Nanobody mutations at a helix and strand surface of excinuclease ABC subunit C

The nanobody covers a surface of excinuclease ABC subunit C from Bacteroidota formed by a C-terminal helix, neighbouring strands and a short loop. The target sequence may represent a single domain of the protein. All structures and binding outcomes described here are computed, and none has been measured.

Target: MFSTYIIYSQTADKYYVGSSSNPEDRLKKHRNKNKGFTNQASDWEFVFQKSFEDKSHALSYEREIKSWKSRKKIEKLIVESAKISG

Starting nanobody: QVQLVESGGGLVQPGRSLRLSCAASGYTVSSRINAWYRQAPGKQRELVASIFPNGNTYYADSVKGRFTISRDNGKNTVYLQMNSLKPEDTAVYYCNVIKSDYWGQGTQVTVSS

Predicted complex (target, then binder):
């Protein structure tokens, strides 16, 4: 079970897209201001997750989302994923 | 930790207006994606409107032009202004934060002549 996820920081006003078999563990690392994009802030929160049976599909979906280079498309994805059952 | 309390529902005639309120505690409404959902009897809970930290808003097609989501950061409260109400808008309305598992009691809106 692998997931593609999106996290948001109000402090940075930015989204980050990643993949992991353990998104909660990754979130802890993002909040600890490790090296990389997410070291700008410590207030990251999940706004999207989608699970896949294998790592290859999760990574492919992550690459697709990153390729949009579009905040508007990311926000649309978040809303569409939340349409049913919150 | 997150708590959301909905209020402002009622029984109204078609074409009238209501304003729902969502008092939030345990987080700052401007820091998360806040949303209103509704659930009619026998149906799935559906997203009605959302407001992002930067102020961007999204609406279900069925309510566009009639409903407006807003927030008051000083009162830590989210609102839903519902104009031109139709019988199809009858539901229990819930506020929530996207990716939250918490659901309150909601507030009943009934539109009937």
């Amino acid at each position: 079970m692998f997931s593609t996820y999106i996290i948001y920081s109000q402090t940075a006003d930015k989204y980050y897209v990643g993949s992991s078999s353990n998104p909660e563990d990754r979130l802890k690392k993002h909040r600890n201001k490790n090296k990389g994009f997410t070291n700008q802030a410590s207030d990251w929160e999940f706004v999207f997750q989608k699970s896949f049976e294998d790592k290859s599909h999760a990574l492919s979906y992550e690459r697709e989302i990153k390729s949009w280079k579009s905040r508007k498309k990311i926000e649309k994805l978040i809303v569409e994923s939340a349409k049913i059952s919150g | 930790q997150v708590q959301l309390v909905e209020s402002g529902g009622g029984l109204v005639q078609p074409g009238r207006s209501l304003r729902l309120s969502c008092a939030a505690s345990g987080y700052t409404v401007s820091s998360r994606i806040n949303a209103w959902y509704r659930q009619a009897p026998g149906k799935q809970r559906e997203l009605v409107a959302s407001i992002f930290p930067n102020g961007n808003t999204y609406y279900a097609d069925s309510v566009k032009g009639r409903f407006t989501i807003s927030r008051d950061n000083g009162k830590n409260t989210v609102y839903l202004q519902m104009n031109s109400l139709k019988p199809e808008d009858t539901a229990v309305y819930y506020c929530n934060v996207i990716k939250s598992d918490y659901w309150g009691q909601g507030t009943q809106v009934t539109v009937s002549s």

Residues are numbered sequentially along each chain, not by an antibody convention. Every mutation is in the binder, and each variant is compared with the baseline, the best design up to that point.

K99L changes a CDR3 lysine that lies against target strand residues F46, V47 and F48. The result is a predicted loss. Leucine reaches the same residues, while binder Q44, L47 and I98 lose contacts with the target's C-terminal region. Hydrophobic contact alone may be insufficient at this position.

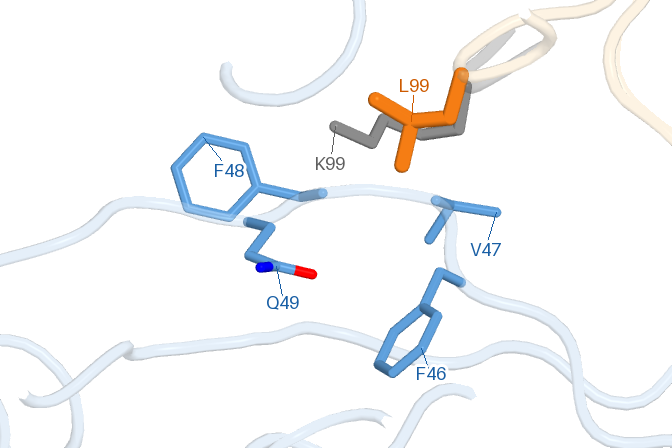
K99L beside target F46, V47, F48 and Q49, with the old side chain gray, the new one orange and target residues blue. Here and below, any dashes link polar atoms that lie close in one sampled model; the text follows the consensus of the predictions, so the two can differ.

F52N replaces a CDR2 phenylalanine resting on target helix residues E75, I78 and V79. It is predicted to impair binding severely. No reliable complex emerges, probably because a small polar amide cannot cover this largely hydrophobic patch.

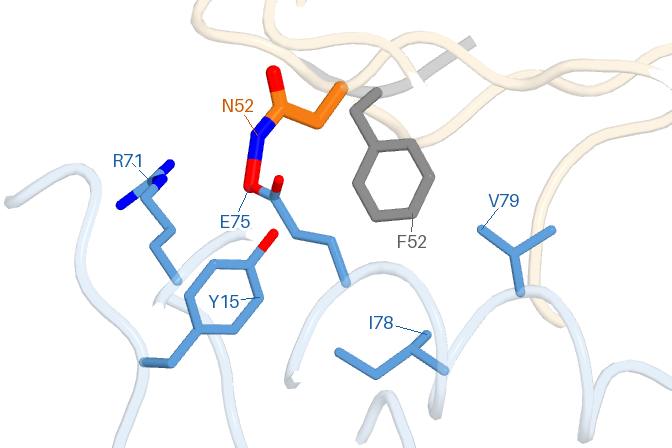
F52N with target Y15, R71, E75, I78 and V79.

N54D and I98L are introduced together. In CDR2, N54 only grazes target R71 and E75, while I98 in CDR3 contacts target I78 and A82. The pair is predicted to be deleterious. D54 forms a salt bridge with R71 but sits near the like charge of E75, and L98 retains only A82. Repulsion or poorer packing could be responsible, but the two mutations are not separated.

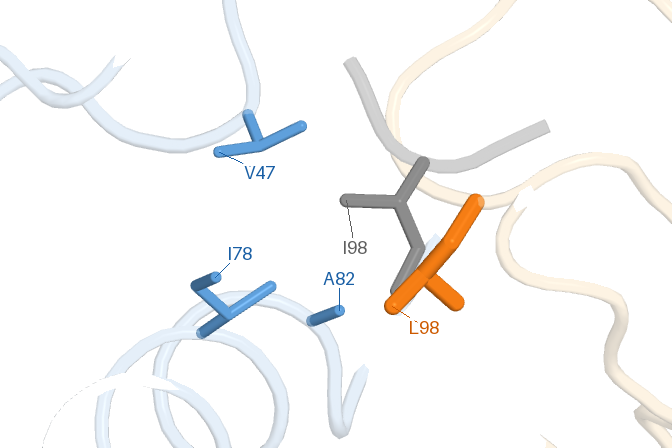
I98L with target V47, I78 and A82.

S31L alters a CDR1 serine touching target loop residue Q10, and is predicted to be damaging. Leucine still meets Q10, but binder S30 loses a hydrogen bond to it, and binder L47 loses its backbone bond to target K83. The aliphatic side chain may offer this polar loop too little in return.

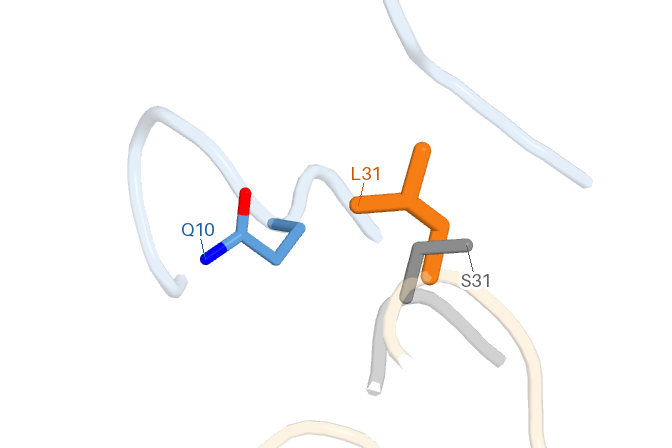
S31L next to target Q10.

P53R replaces the CDR2 proline that sits against target Y8. The variant gives a predicted loss. Arginine contacts Y8 and Q10, but the nanobody shifts, gaining helix contacts while binder S30, S31 and I33 lose interactions with target Q10 and V47. The long side chain plausibly displaces CDR1.

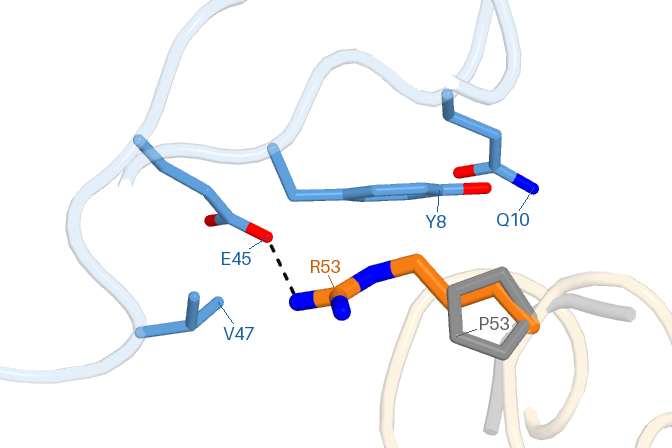
P53R among target Y8, Q10, E45 and V47.

F52W enlarges the ring that covers target E75, I78 and V79. A large loss is predicted, and the binder has no dependable placement. Since asparagine also fares badly, the site appears to need both the hydrophobicity and the dimensions of phenylalanine.

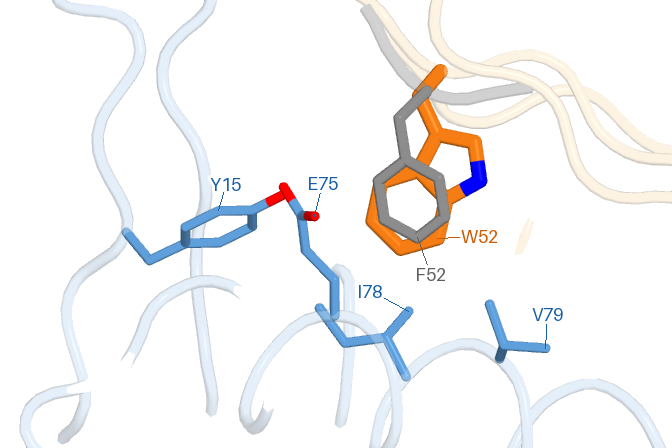
F52W with target Y15, E75, I78 and V79.

K99V shortens the side chain running along target F46, V47 and F48. This is predicted to be highly damaging. No credible docked structure is available to inspect, but a short, branched valine may be unable to span the strand.

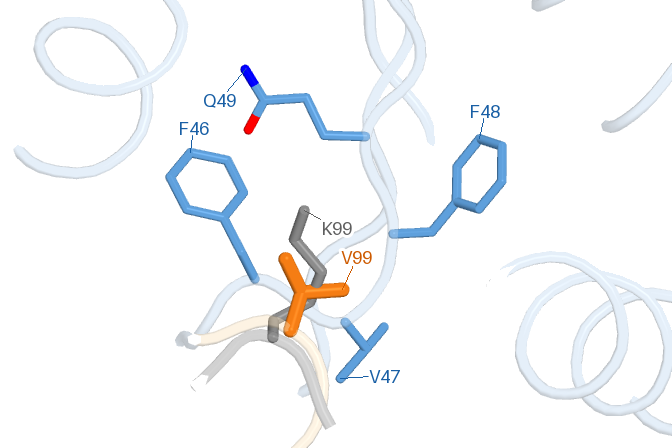
K99V beside target F46, V47, F48 and Q49.

K99R substitutes another long, basic residue at the same strand contact. It is predicted to be neutral, and the baseline is unchanged. Arginine keeps the contacts with target F46, V47 and F48 and adds a hydrogen bond to Q49, possibly offsetting the contacts lost by binder Q44, L47 and I98.

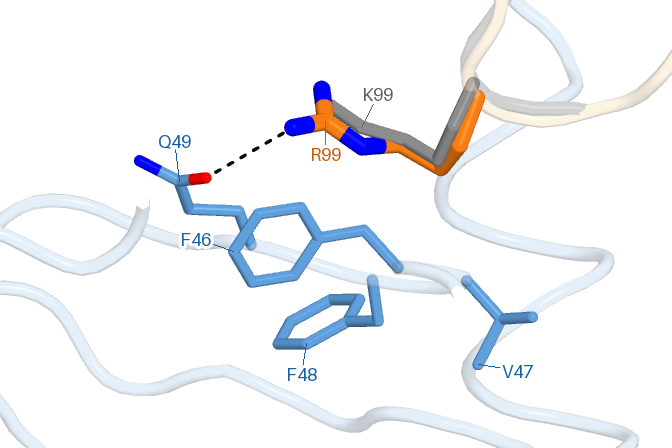
K99R beside target F46, V47, F48 and Q49.

K99E reverses the charge of the lysine lying on target F46, V47 and F48. It is predicted to improve binding and becomes the baseline. Glutamate preserves those contacts and both lies against and hydrogen-bonds to target Q49, despite the same losses elsewhere as with leucine and arginine. The series suggests that an extended side chain with a polar tip suits the site. Arginine also bonds to Q49, so the advantage of glutamate may lie in its closer fit or its charge.

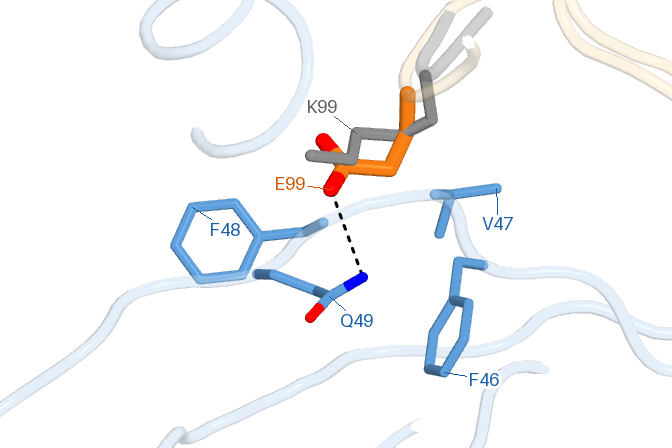
K99E beside target F46, V47, F48 and Q49.

Y58F removes the hydroxyl from a CDR2 tyrosine that, in the new baseline, contacts target V79 and K83 and hydrogen-bonds to K83. The mutation is predicted to impair binding. Phenylalanine keeps only V79, and binder E99 no longer lies against target Q49. The hydroxyl probably helps secure the binder on the helix.

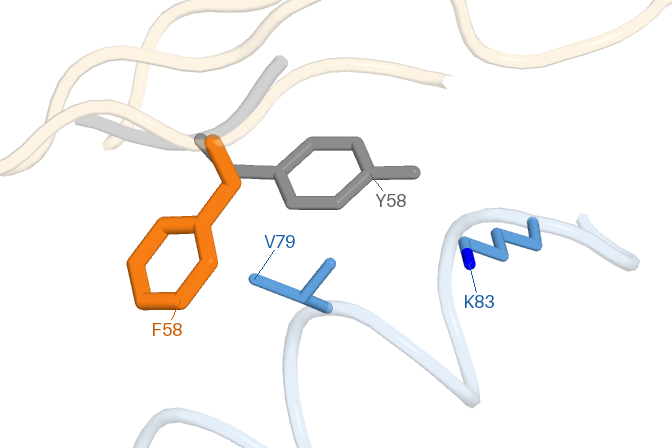
Y58F with target V79 and K83.

Y58W places a larger ring at the same contact with target V79 and K83. The outcome is a predicted loss. Tryptophan touches both residues but lacks the hydrogen bond, which suggests that aromatic surface cannot substitute for the tyrosine hydroxyl.

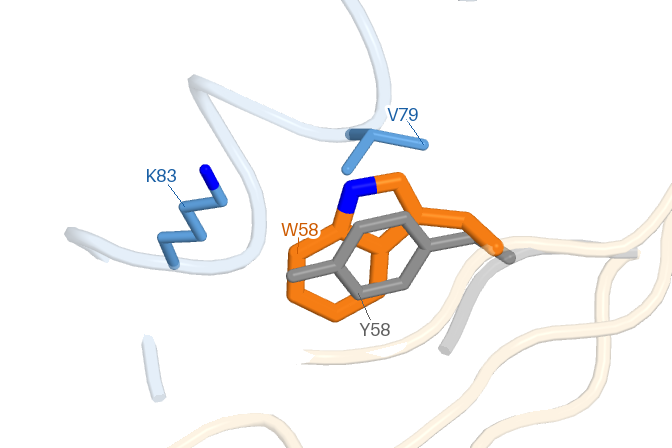
Y58W with target V79 and K83.

S30N and P53K together change a CDR1 serine hydrogen-bonded to target Q10 and the proline against target Y8. The combination is predicted to be strongly deleterious, and yields no trustworthy binding mode. Lysine may disturb the fit as arginine seems to, but this variant cannot apportion the loss.

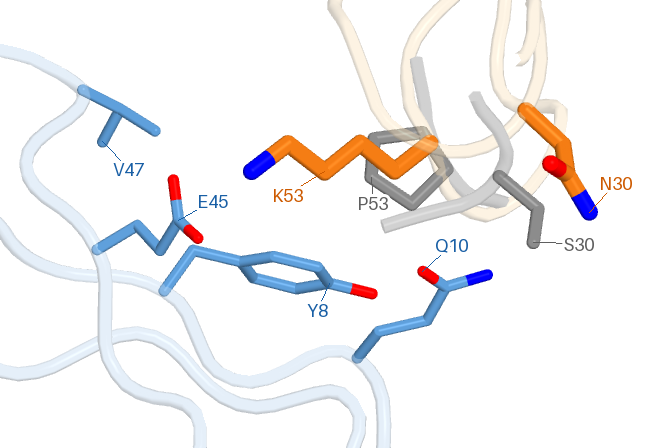
P53K and S30N with target Y8, Q10, E45 and V47.

S31Y and N54K replace the serine touching target Q10 and the asparagine at the fringe of target R71 and E75. The pair is predicted to be advantageous, and both mutations enter the baseline. Y31 rests on Q10 and K54 forms a salt bridge with target D13, although binder S30 loses its hydrogen bonds to Q10. The charge pair is a plausible contributor, and a tyrosine ring may suit the glutamine better than leucine does. Neither mutation is tested alone.

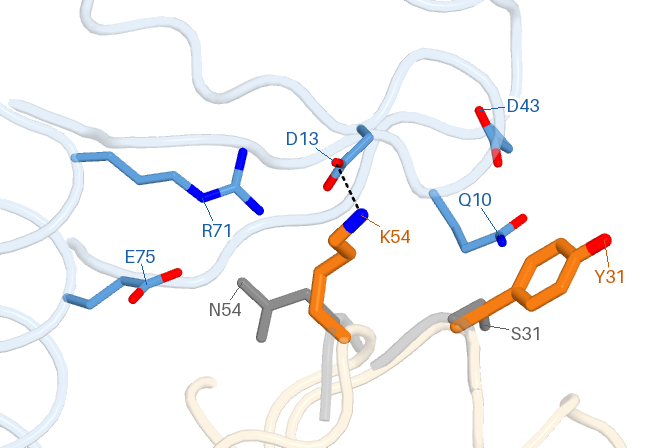
S31Y and N54K with target Q10, D13, D43, R71 and E75.

Y58Q and E99M alter the tyrosine on target V79 and K83 and the glutamate spanning target F46 to Q49. Together they produce a predicted loss. Q58 no longer engages K83, M99 no longer engages Q49, and binder L47 and F52 each lose a helix contact. This agrees with the apparent value of polar contacts at both sites, without isolating either.

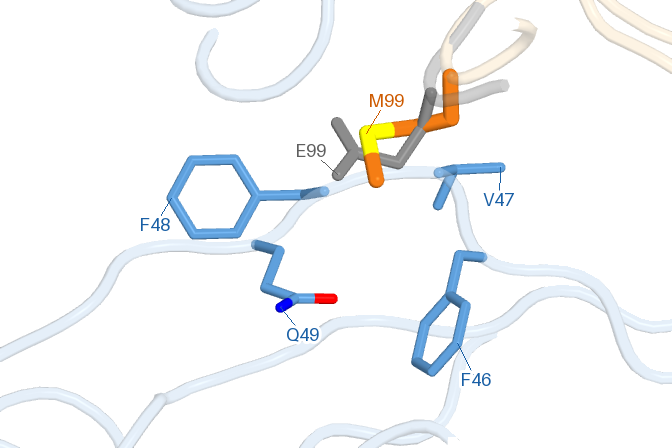
E99M beside target F46, V47, F48 and Q49.

S30N, now alone, changes a serine that makes only marginal contact with target Q10 in this baseline. It is predicted to impair binding greatly. Asparagine is equally peripheral, yet the nanobody shifts, binder Y37 and L47 lose their interactions with target A82, and binder I33 leaves target I78. The local contacts do not explain this, although an altered CDR1 conformation is possible.

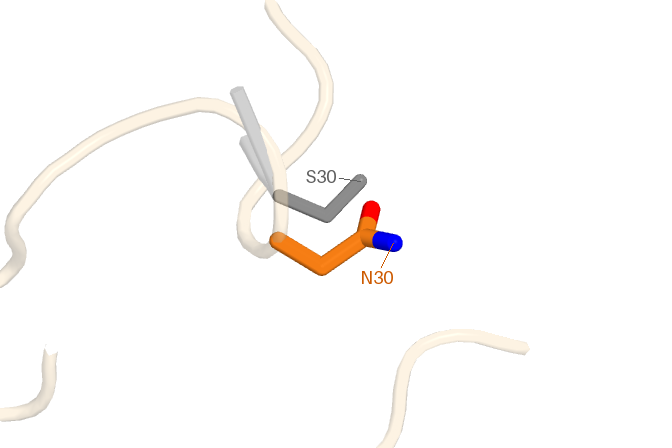
S30N, with no target residue close enough to be drawn.

S50L enlarges a CDR2 serine that scarcely reaches target V79. The mutation is predicted to be beneficial and is carried forward. Leucine sits against V79, and binder I98 exchanges target A82 for V47. The larger nonpolar side chain probably fills spare room over the hydrophobic face of the helix.

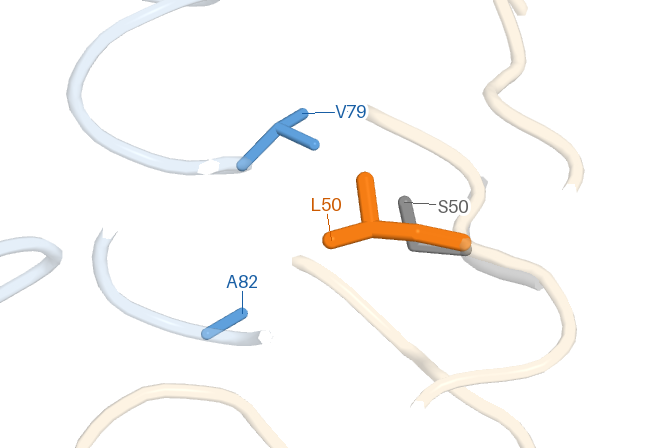
S50L with target V79 and A82.

The best design overall carries S31Y, S50L, N54K and K99E. It shows a large predicted gain over the starting nanobody, and its interface is modelled with confidence.

Final nanobody: QVQLVESGGGLVQPGRSLRLSCAASGYTVSYRINAWYRQAPGKQRELVALIFPKGNTYYADSVKGRFTISRDNGKNTVYLQMNSLKPEDTAVYYCNVIESDYWGQGTQVTVSS

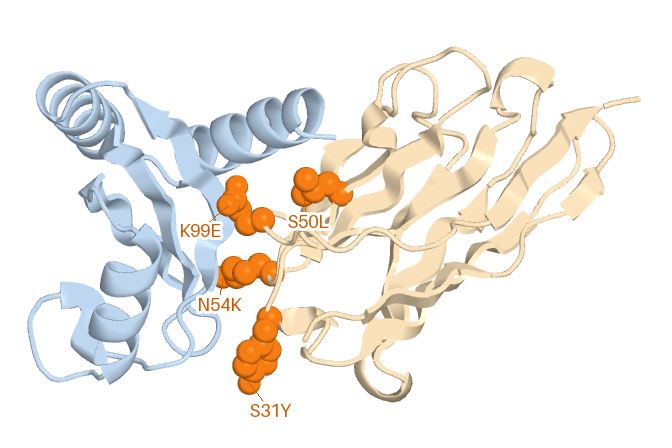
The final complex, with the target pale blue, the binder pale orange and the side chains that differ from the start as orange spheres.

On this target, the predictions favor closely fitted hydrophobic cover for I78, V79, A82 and the adjacent V47. Binder F52 and L50 supply it, supported by I33, L47 and I98. Around that core they favor matched polar groups: tyrosine at binder position 58 for target K83, and glutamate at 99 to lie along target F46 to F48 and bond to Q49. The final model also pairs binder N56 with target E75, binder Y37 with the backbone of target A82, and binder R32 with target E45, although none of these binder residues is varied. Binder Y31 on target Q10 and binder K54 on target D13 are favored as a pair.

The predictions argue against asparagine or tryptophan at binder position 52, short or nonpolar side chains at 99, and loss of the hydroxyl at 58. They also disfavor long basic residues in place of P53, leucine at 31, the combination of D54 and L98, and asparagine at 30, even where that position makes little direct contact with the target.